Aspartates and arginines sit close together at this site on a DUF2300 domain-containing protein from Pseudomonas, interspersed with aromatic and small side chains across helices and adjoining loops. A binder must accommodate both kinds of charge and compensate for the water it displaces from polar groups. The binder here is a nanobody (VHH). Nothing has been assayed, and all structures and effects on binding are model predictions.

Target sequence: MSRPLTWLVLCFLPLLATAEEAPLRLAWKTAGGYELVQLNTTQVLSREPLPADLQTPLGSLWKLFVYAWLVDTDQQEPAYDCHGQDHEEVYCCTPGGNIARDAALVRSCGLYFDPKRLSLDAGRWRDYWQARQAPAWLQSLDHLQPQTRVPVAQLLEALRTLPAQDAARR

Starting binder: DVQLVESGGGVVQPGGSLRLSCVASGYTSSLFIMGWYRQAPGKEREKVAHIYASGSTDYADSAKGRFTISRDESKNTVYLQMNSLRPEDTAAYYCRANSVRPFLRYWGQGTLVTVSS

Structure prediction before any mutation:
Amino acid sequence: MSRPLTWLVLCFLPLLATAEEAPLRLAWKTAGGYELVQLNTTQVLSREPLPADLQTPLGSLWKLFVYAWLVDTDQQEPAYDCHGQDHEEVYCCTPGGNIARDAALVRSCGLYFDPKRLSLDAGRWRDYWQARQAPAWLQSLDHLQPQTRVPVAQLLEALRTLPAQDAARR
Amino acid sequence: DVQLVESGGGVVQPGGSLRLSCVASGYTSSLFIMGWYRQAPGKEREKVAHIYASGSTDYADSAKGRFTISRDESKNTVYLQMNSLRPEDTAAYYCRANSVRPFLRYWGQGTLVTVSS
């Protein structure tokens, strides 16, 4: 005597890979100090004073600090010559060509601003940024790399003190 | 603010020497670089030499080996010793100071150097 009671409920729930919506985080200076705002596509999720310990990678901004040094101290560095030997030259120029300082900044040519190529003097670099009361990470050439994590508040303050007109020279 | 006054320019024969002086006054504690620039007629102004607050120096290629920048902190004075002068060194020479405030610069009025026989 067989009792086949097989309830096959086939619930094909689609496997929704719900990508977690990471909020966009923005920070800027206001009259009351630096603020951190979190938002998604439709609304502001939070607004708070910028935490002093919030960090970010320095990224491409390291080149801007080298550029400011070169302009403000009137360095006479050579142009970068492209030889076709480095994959990063795609940001600079074609083999046989060269690139000068201003174009190198605009194109984000990191090879141009390499402290080793420029023979940057660590003592003069430190003295320059220390006189500006810059954070310790900016006073050291060793920390001048894309992966260096820095406090967002210190980064924003360092950027705010760079005069845009003078830094551009153009 | 900061004021820079140059002196020591003049007429000299090729191979001769001159010493330029730049006296700084005012809020000089804000300065971290002092230096000399020159401008020949019809040419762009060019860097000649810098001296940093630390005492380190740098020079344009045209000045290396012939010119020496130095500082007397007790007198707030920067000097440019120019030796083995050539006709192409003929220019107006300007003292410049860089403030610790980014890209803020002060200029002197200039002093004329003429190298001719």

Residues are numbered sequentially along each chain, not by an antibody scheme. Each variant is built on and compared with the template, the best design up to that point.

## D58Y

The modeled complex suggests that D58Y loosens binding relative to the starting template. Binder Asp58, in CDR2, forms a salt bridge with Arg124 on a target helix. Tyrosine removes the charge, which may explain the loss, although the variant cannot be placed reliably on the target. Asp58 stays.

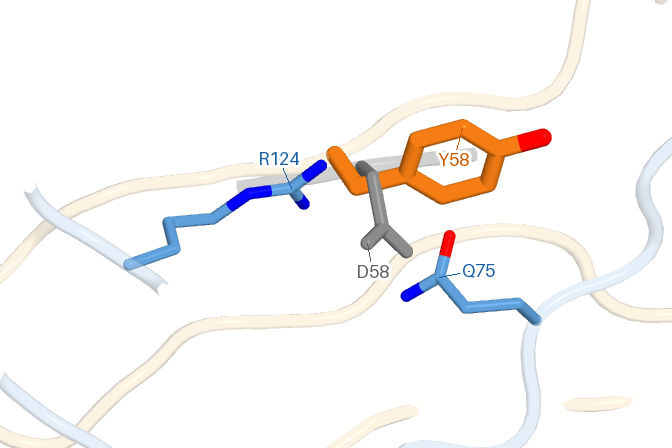
D58Y, with the old side chain in gray, the new one in orange, and target Gln75 and Arg124 in blue. Each close-up shows one of several predicted models, with close polar atoms joined by dashes; the text counts only contacts that most of the models share.

## D58P

The D58P variant, modeled with the target, is seemingly a weaker binder than the template. Proline also cannot pair with target Arg124, and it constrains the backbone. No dependable pose emerges, and the template is retained.

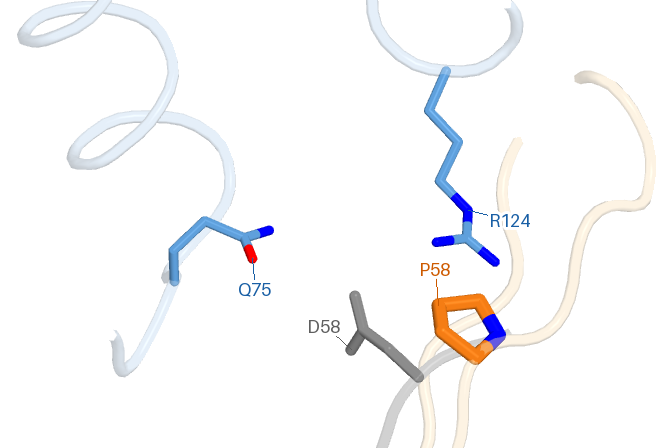
D58P beside target Gln75 and Arg124.

## T57N+D58Y+P102D

The T57N+D58Y+P102D variant is predicted to bind less strongly than the template. In the template, the backbone of CDR2 Thr57 hydrogen-bonds to target Arg124, and CDR3 Pro102 rests against target Arg132. The new contacts are uncertain. D58Y is already unfavorable alone, so the other substitutions cannot be judged, and none is kept.

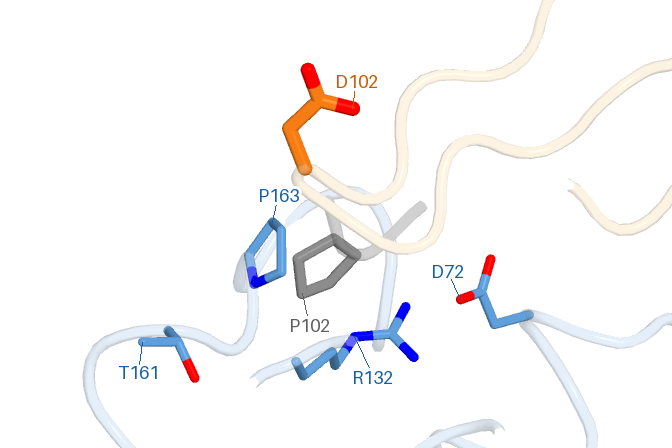
P102D, overlaid on the template pose, near target Asp72, Arg132 and Pro163.

## D58K+P102E+R105S

Placed in the template, D58K+P102E+R105S is computed to be unfavorable to binding. Besides replacing Pro102, it removes the binder's side of the salt bridges from Asp58 to target Arg124 and from CDR3 Arg105 to target Asp72. Lys58 could also repel Arg124, but no reliable pose confirms this. The variant is dropped.

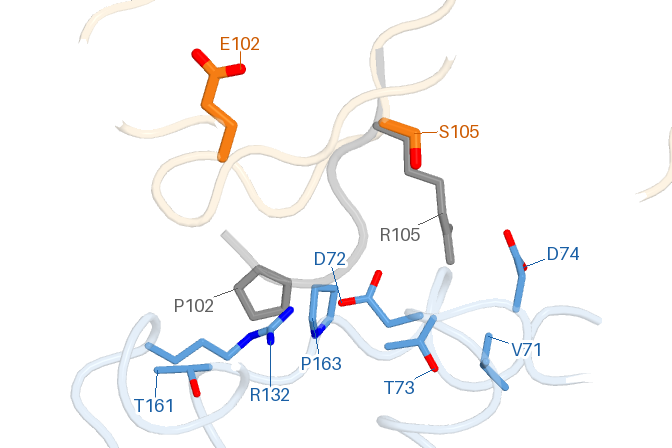
R105S and P102E, overlaid on the template pose, near target Val71, Asp72 and Arg132.

## V100K

Carrying V100K, the binder is expected to bind about as well as the template. Val100, in CDR3, lies against target Ala131, and lysine keeps that contact, plausibly through the hydrocarbon part of its side chain. The added charge finds no partner, and Val100 remains.

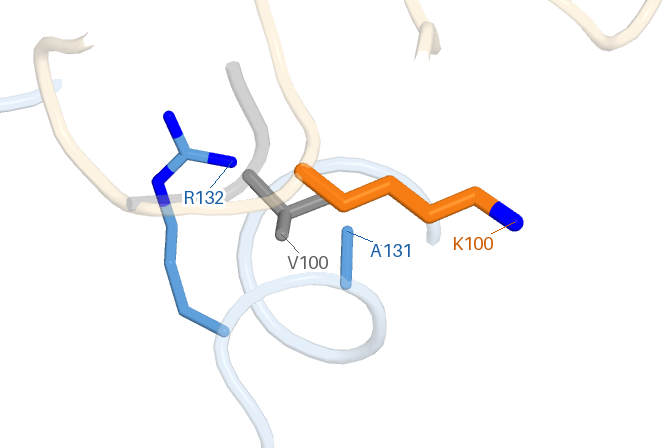
V100K beside target Ala131 and Arg132.

## F32R+T57E+F103M

Modeling suggests that F32R+T57E+F103M weakens binding relative to the template. CDR1 Phe32 originally meets target Tyr128, while CDR3 Phe103 nestles among target Ala68, Val71, Asp72 and Pro163. Losing both rings may cost nonpolar contact, but the variant's placement is unresolved and the new charge at binder position 57 may also contribute. The template stands.

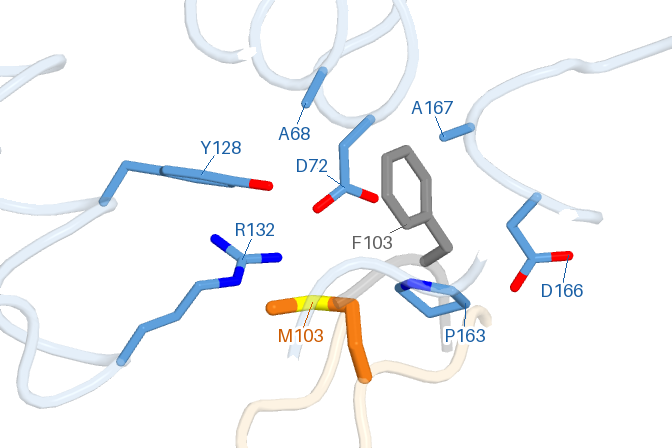
F103M, overlaid on the template pose, among target Ala68, Asp72, Tyr128 and Pro163.

## Y52F+N98S+R105S

Modeled in complex, the Y52F+N98S+R105S variant seems no different in binding strength from the template. CDR2 Tyr52 hydrogen-bonds to target Gln75 and leans on Arg124, whereas Phe52 lies against target Thr73 and Arg124. In CDR3, Ser98 bonds to target Arg132 in place of Asn98's bond to the Asp72 backbone. Ser105 only grazes target Asp72, giving up the arginine's salt bridge and hydrogen bonds.

The binder shifts, gaining a hydrogen bond from its Ser54 to target Asp127 and losing the salt bridge from its Arg96 to target Asp74, among other changes. Gains and losses may cancel, and the variant is not adopted.

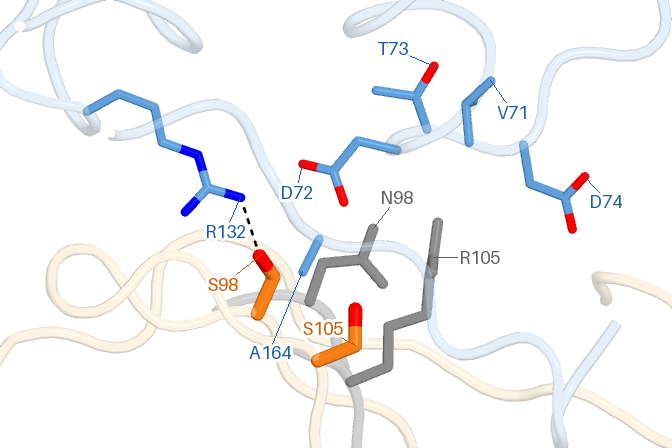
R105S and N98S near target Val71, Asp72, Asp74 and Arg132.

## D58S+R96L+S99M

The D58S+R96L+S99M variant appears, by prediction, to bind less strongly than the template. Binder Asp58 and CDR3 Arg96 lose the charges that pair with target Arg124 and Asp74, respectively, while the replaced Ser99 only brushes target Arg132. The missing salt bridges are a plausible cause, though the new contacts are unknown. The template is unchanged.

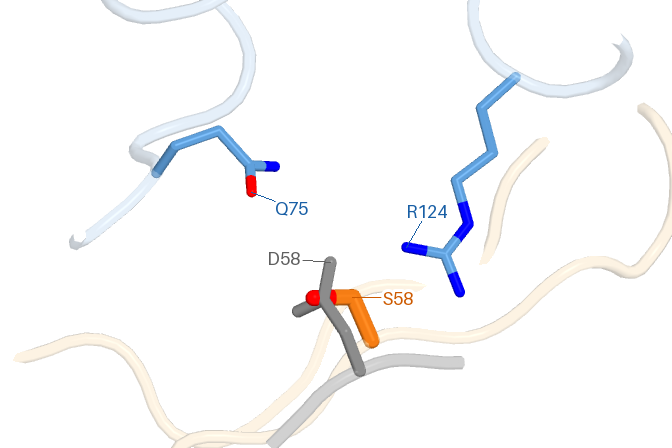
D58S beside target Gln75 and Arg124.

## R105N

In the model, R105N seems favorable to binding when placed in the template. Binder Arg105 pairs with target Asp72 and bonds to the backbones of Val71 and Asp72. Asn105 instead makes backbone-to-backbone hydrogen bonds with target Gln165 and Ala167.

The pose shifts, bringing binder Tyr52 and framework Lys47 onto target Thr73, while Tyr52 loses its bond to Gln75. Binder Arg96 trades its salt bridge with target Asp74 for a bond to the Asp72 backbone. Because Asn105 uses its main chain, the benefit may come from reseating the binder. This variant becomes the template.

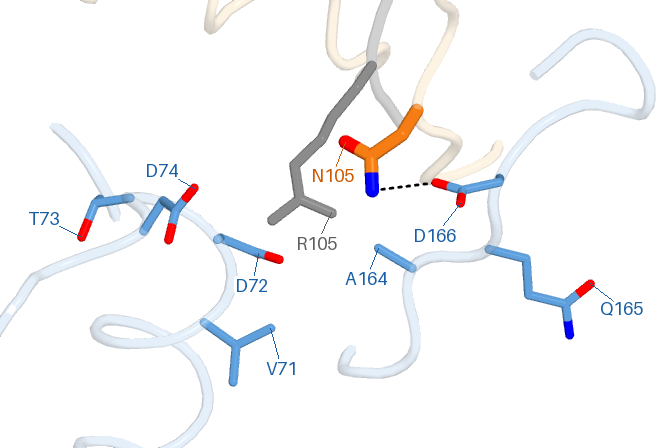
R105N near target Val71, Asp72, Gln165 and Asp166.

## R96N+N105Y

Carrying R96N+N105Y, the binder is predicted to be far weaker than the template. Asn96 may be too short to reach the target Asp72 backbone as arginine does, and bulky Tyr105 may disturb the pairing with target Gln165 and Ala167. Neither effect is isolated, the pose is uncertain, and both substitutions are discarded.

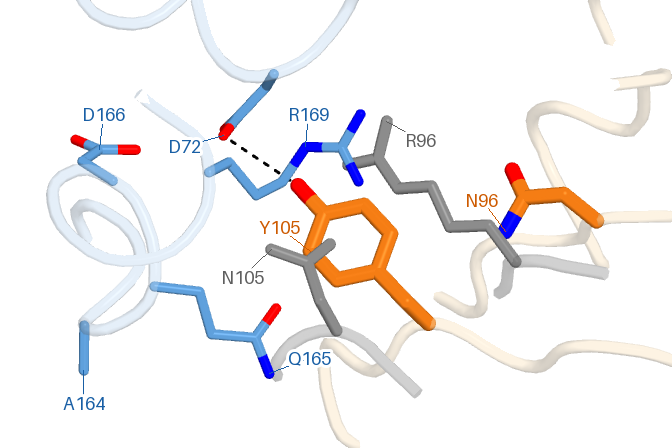
R96N+N105Y near target Asp72, Gln165, Asp166 and Arg169.

## S54G

The modeled complex suggests that S54G tightens binding relative to the template. CDR2 Ser54 hydrogen-bonds to target Asp127, which glycine scarcely reaches. Elsewhere, target Asp72 gains packing from binder Ile33, a salt bridge from Arg96 and a hydrogen bond from Asn98. Glycine's small size and backbone freedom may let the loops settle around that aspartate. S54G is carried forward.

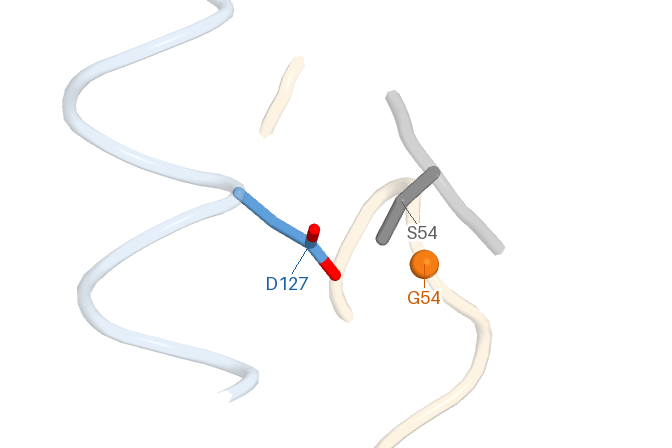
S54G beside target Asp127.

## D58T

The D58T variant, modeled with the target, is seemingly a much weaker binder than the template. Binder Asp58 now hydrogen-bonds to target Gln75 as well as pairing with Arg124. Neutral, branched threonine yields no trustworthy pose, again suggesting that the carboxylate matters. Asp58 is kept.

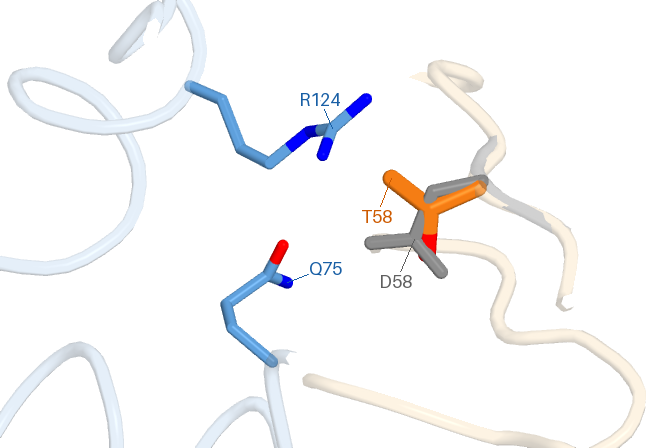
D58T, overlaid on the template pose, beside target Gln75 and Arg124.

## Y52D+N105F

The Y52D+N105F variant is computed to bind far less strongly than the template. Binder Tyr52 covers target Thr73 and Arg124, whereas Asn105 by now makes only glancing contact with target Ala168. Replacing the ring with a small, charged group probably sacrifices packing, but with no settled pose, harm from Phe105 cannot be excluded. Neither is retained.

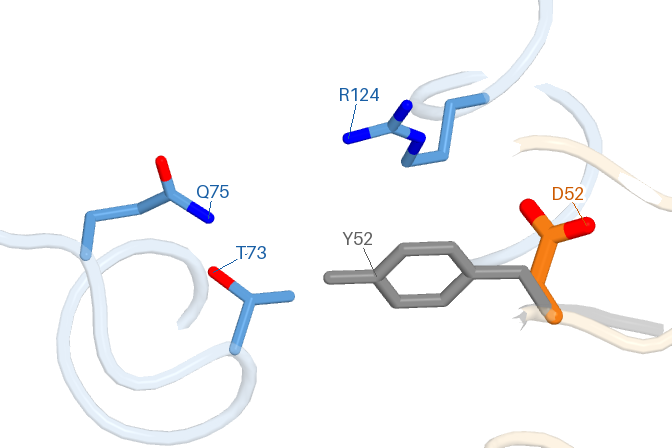
Y52D, overlaid on the template pose, near target Thr73, Gln75 and Arg124.

## F32Y+R101D+F103P

Introduced into the template, F32Y+R101D+F103P is predicted to favor binding. Binder Phe32 contacts target Asp127, Tyr128 and Ala131. Tyr32 keeps the latter two and adds packing and hydrogen bonds with target Asp72 and Arg132, as suits a ring tipped with a hydroxyl.

In CDR3, Arg101 bonds to target Gln133 and Phe103 rests on Asp72 and Arg132, but neither replacement holds a lasting contact. The pose shifts, moving binder Ile33 from target Asp72 to Tyr128. Tyr32 is a plausible source of the gain but is not tested alone. All three substitutions enter the template.

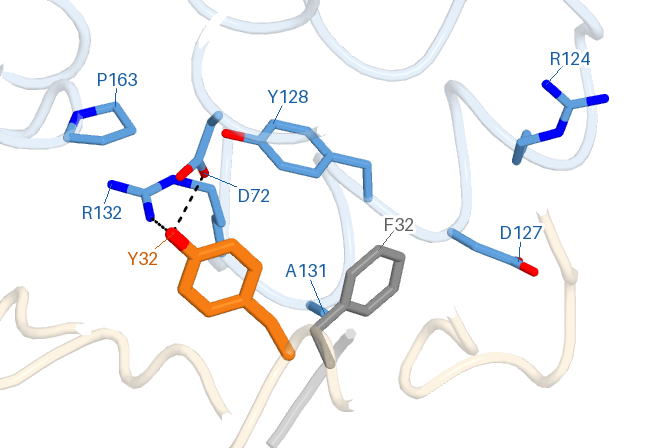
F32Y among target Asp72, Asp127, Tyr128, Ala131 and Arg132.

## M34V+Y52F

Carrying M34V+Y52F, the binder is expected to be stronger than the template. Phe52 keeps the tyrosine's contacts with target Thr73 and Arg124 and adds Trp69, Asp127 and Tyr128, although binder His50 loses its bond to the Thr73 backbone. Without the hydroxyl, the ring may sit more closely against these helical residues. CDR1 position 34 has no persistent target contact before or after, but an indirect contribution is possible. Both substitutions are kept.

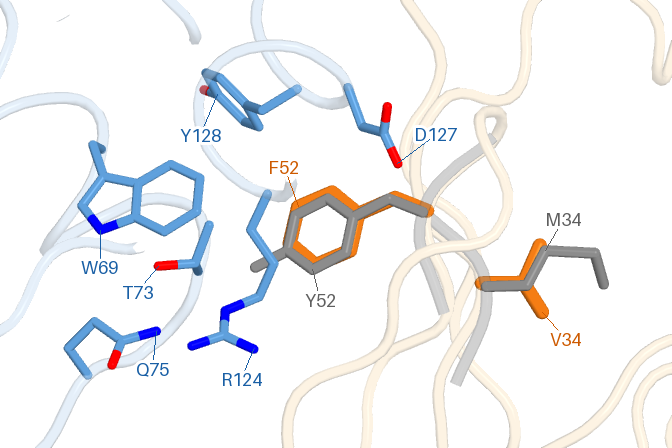
M34V+Y52F with target Trp69, Thr73, Arg124, Asp127 and Tyr128.

## The resulting design

The best design carries F32Y+M34V+Y52F+S54G+R101D+F103P+R105N. It is predicted to bind far better than the starting binder, with a confidently modeled interface.

Final binder: DVQLVESGGGVVQPGGSLRLSCVASGYTSSLYIVGWYRQAPGKEREKVAHIFAGGSTDYADSAKGRFTISRDESKNTVYLQMNSLRPEDTAAYYCRANSVDPPLNYWGQGTLVTVSS

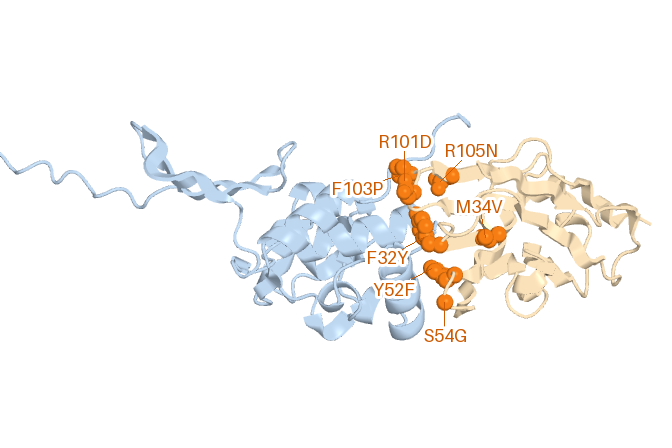
The whole final complex, with the target in pale blue, the binder in pale orange, and side chains that differ from the start as orange spheres.

## What the target asks of a binder

The predictions favor aromatic rings against the target's helices: a tyrosine at binder position 32 that bonds to target Asp72 and Arg132, and a phenylalanine at 52 beside target Trp69 and Tyr128. Both arrive with other substitutions, and Y52F also appears in a neutral combination, so context may matter. Polar partners complete the interface. Binder Asp58 ends up bonded to target Gln75 and resting against Arg124, binder Arg96, Tyr37 and Lys47 surround target Asp74, and binder Asn98 bonds to target Asp72. Glycine at binder position 54 and asparagine at 105 are favored individually, apparently for how they let the binder settle.

The predictions disfavor every tested replacement of binder Asp58, as well as the combinations that remove Arg96 or the ring at 32 or 52, or that put an aromatic residue at 105. They do not favor preserving every polar contact, since giving up those of binder Ser54 and Arg105 accompanies a better modeled fit elsewhere.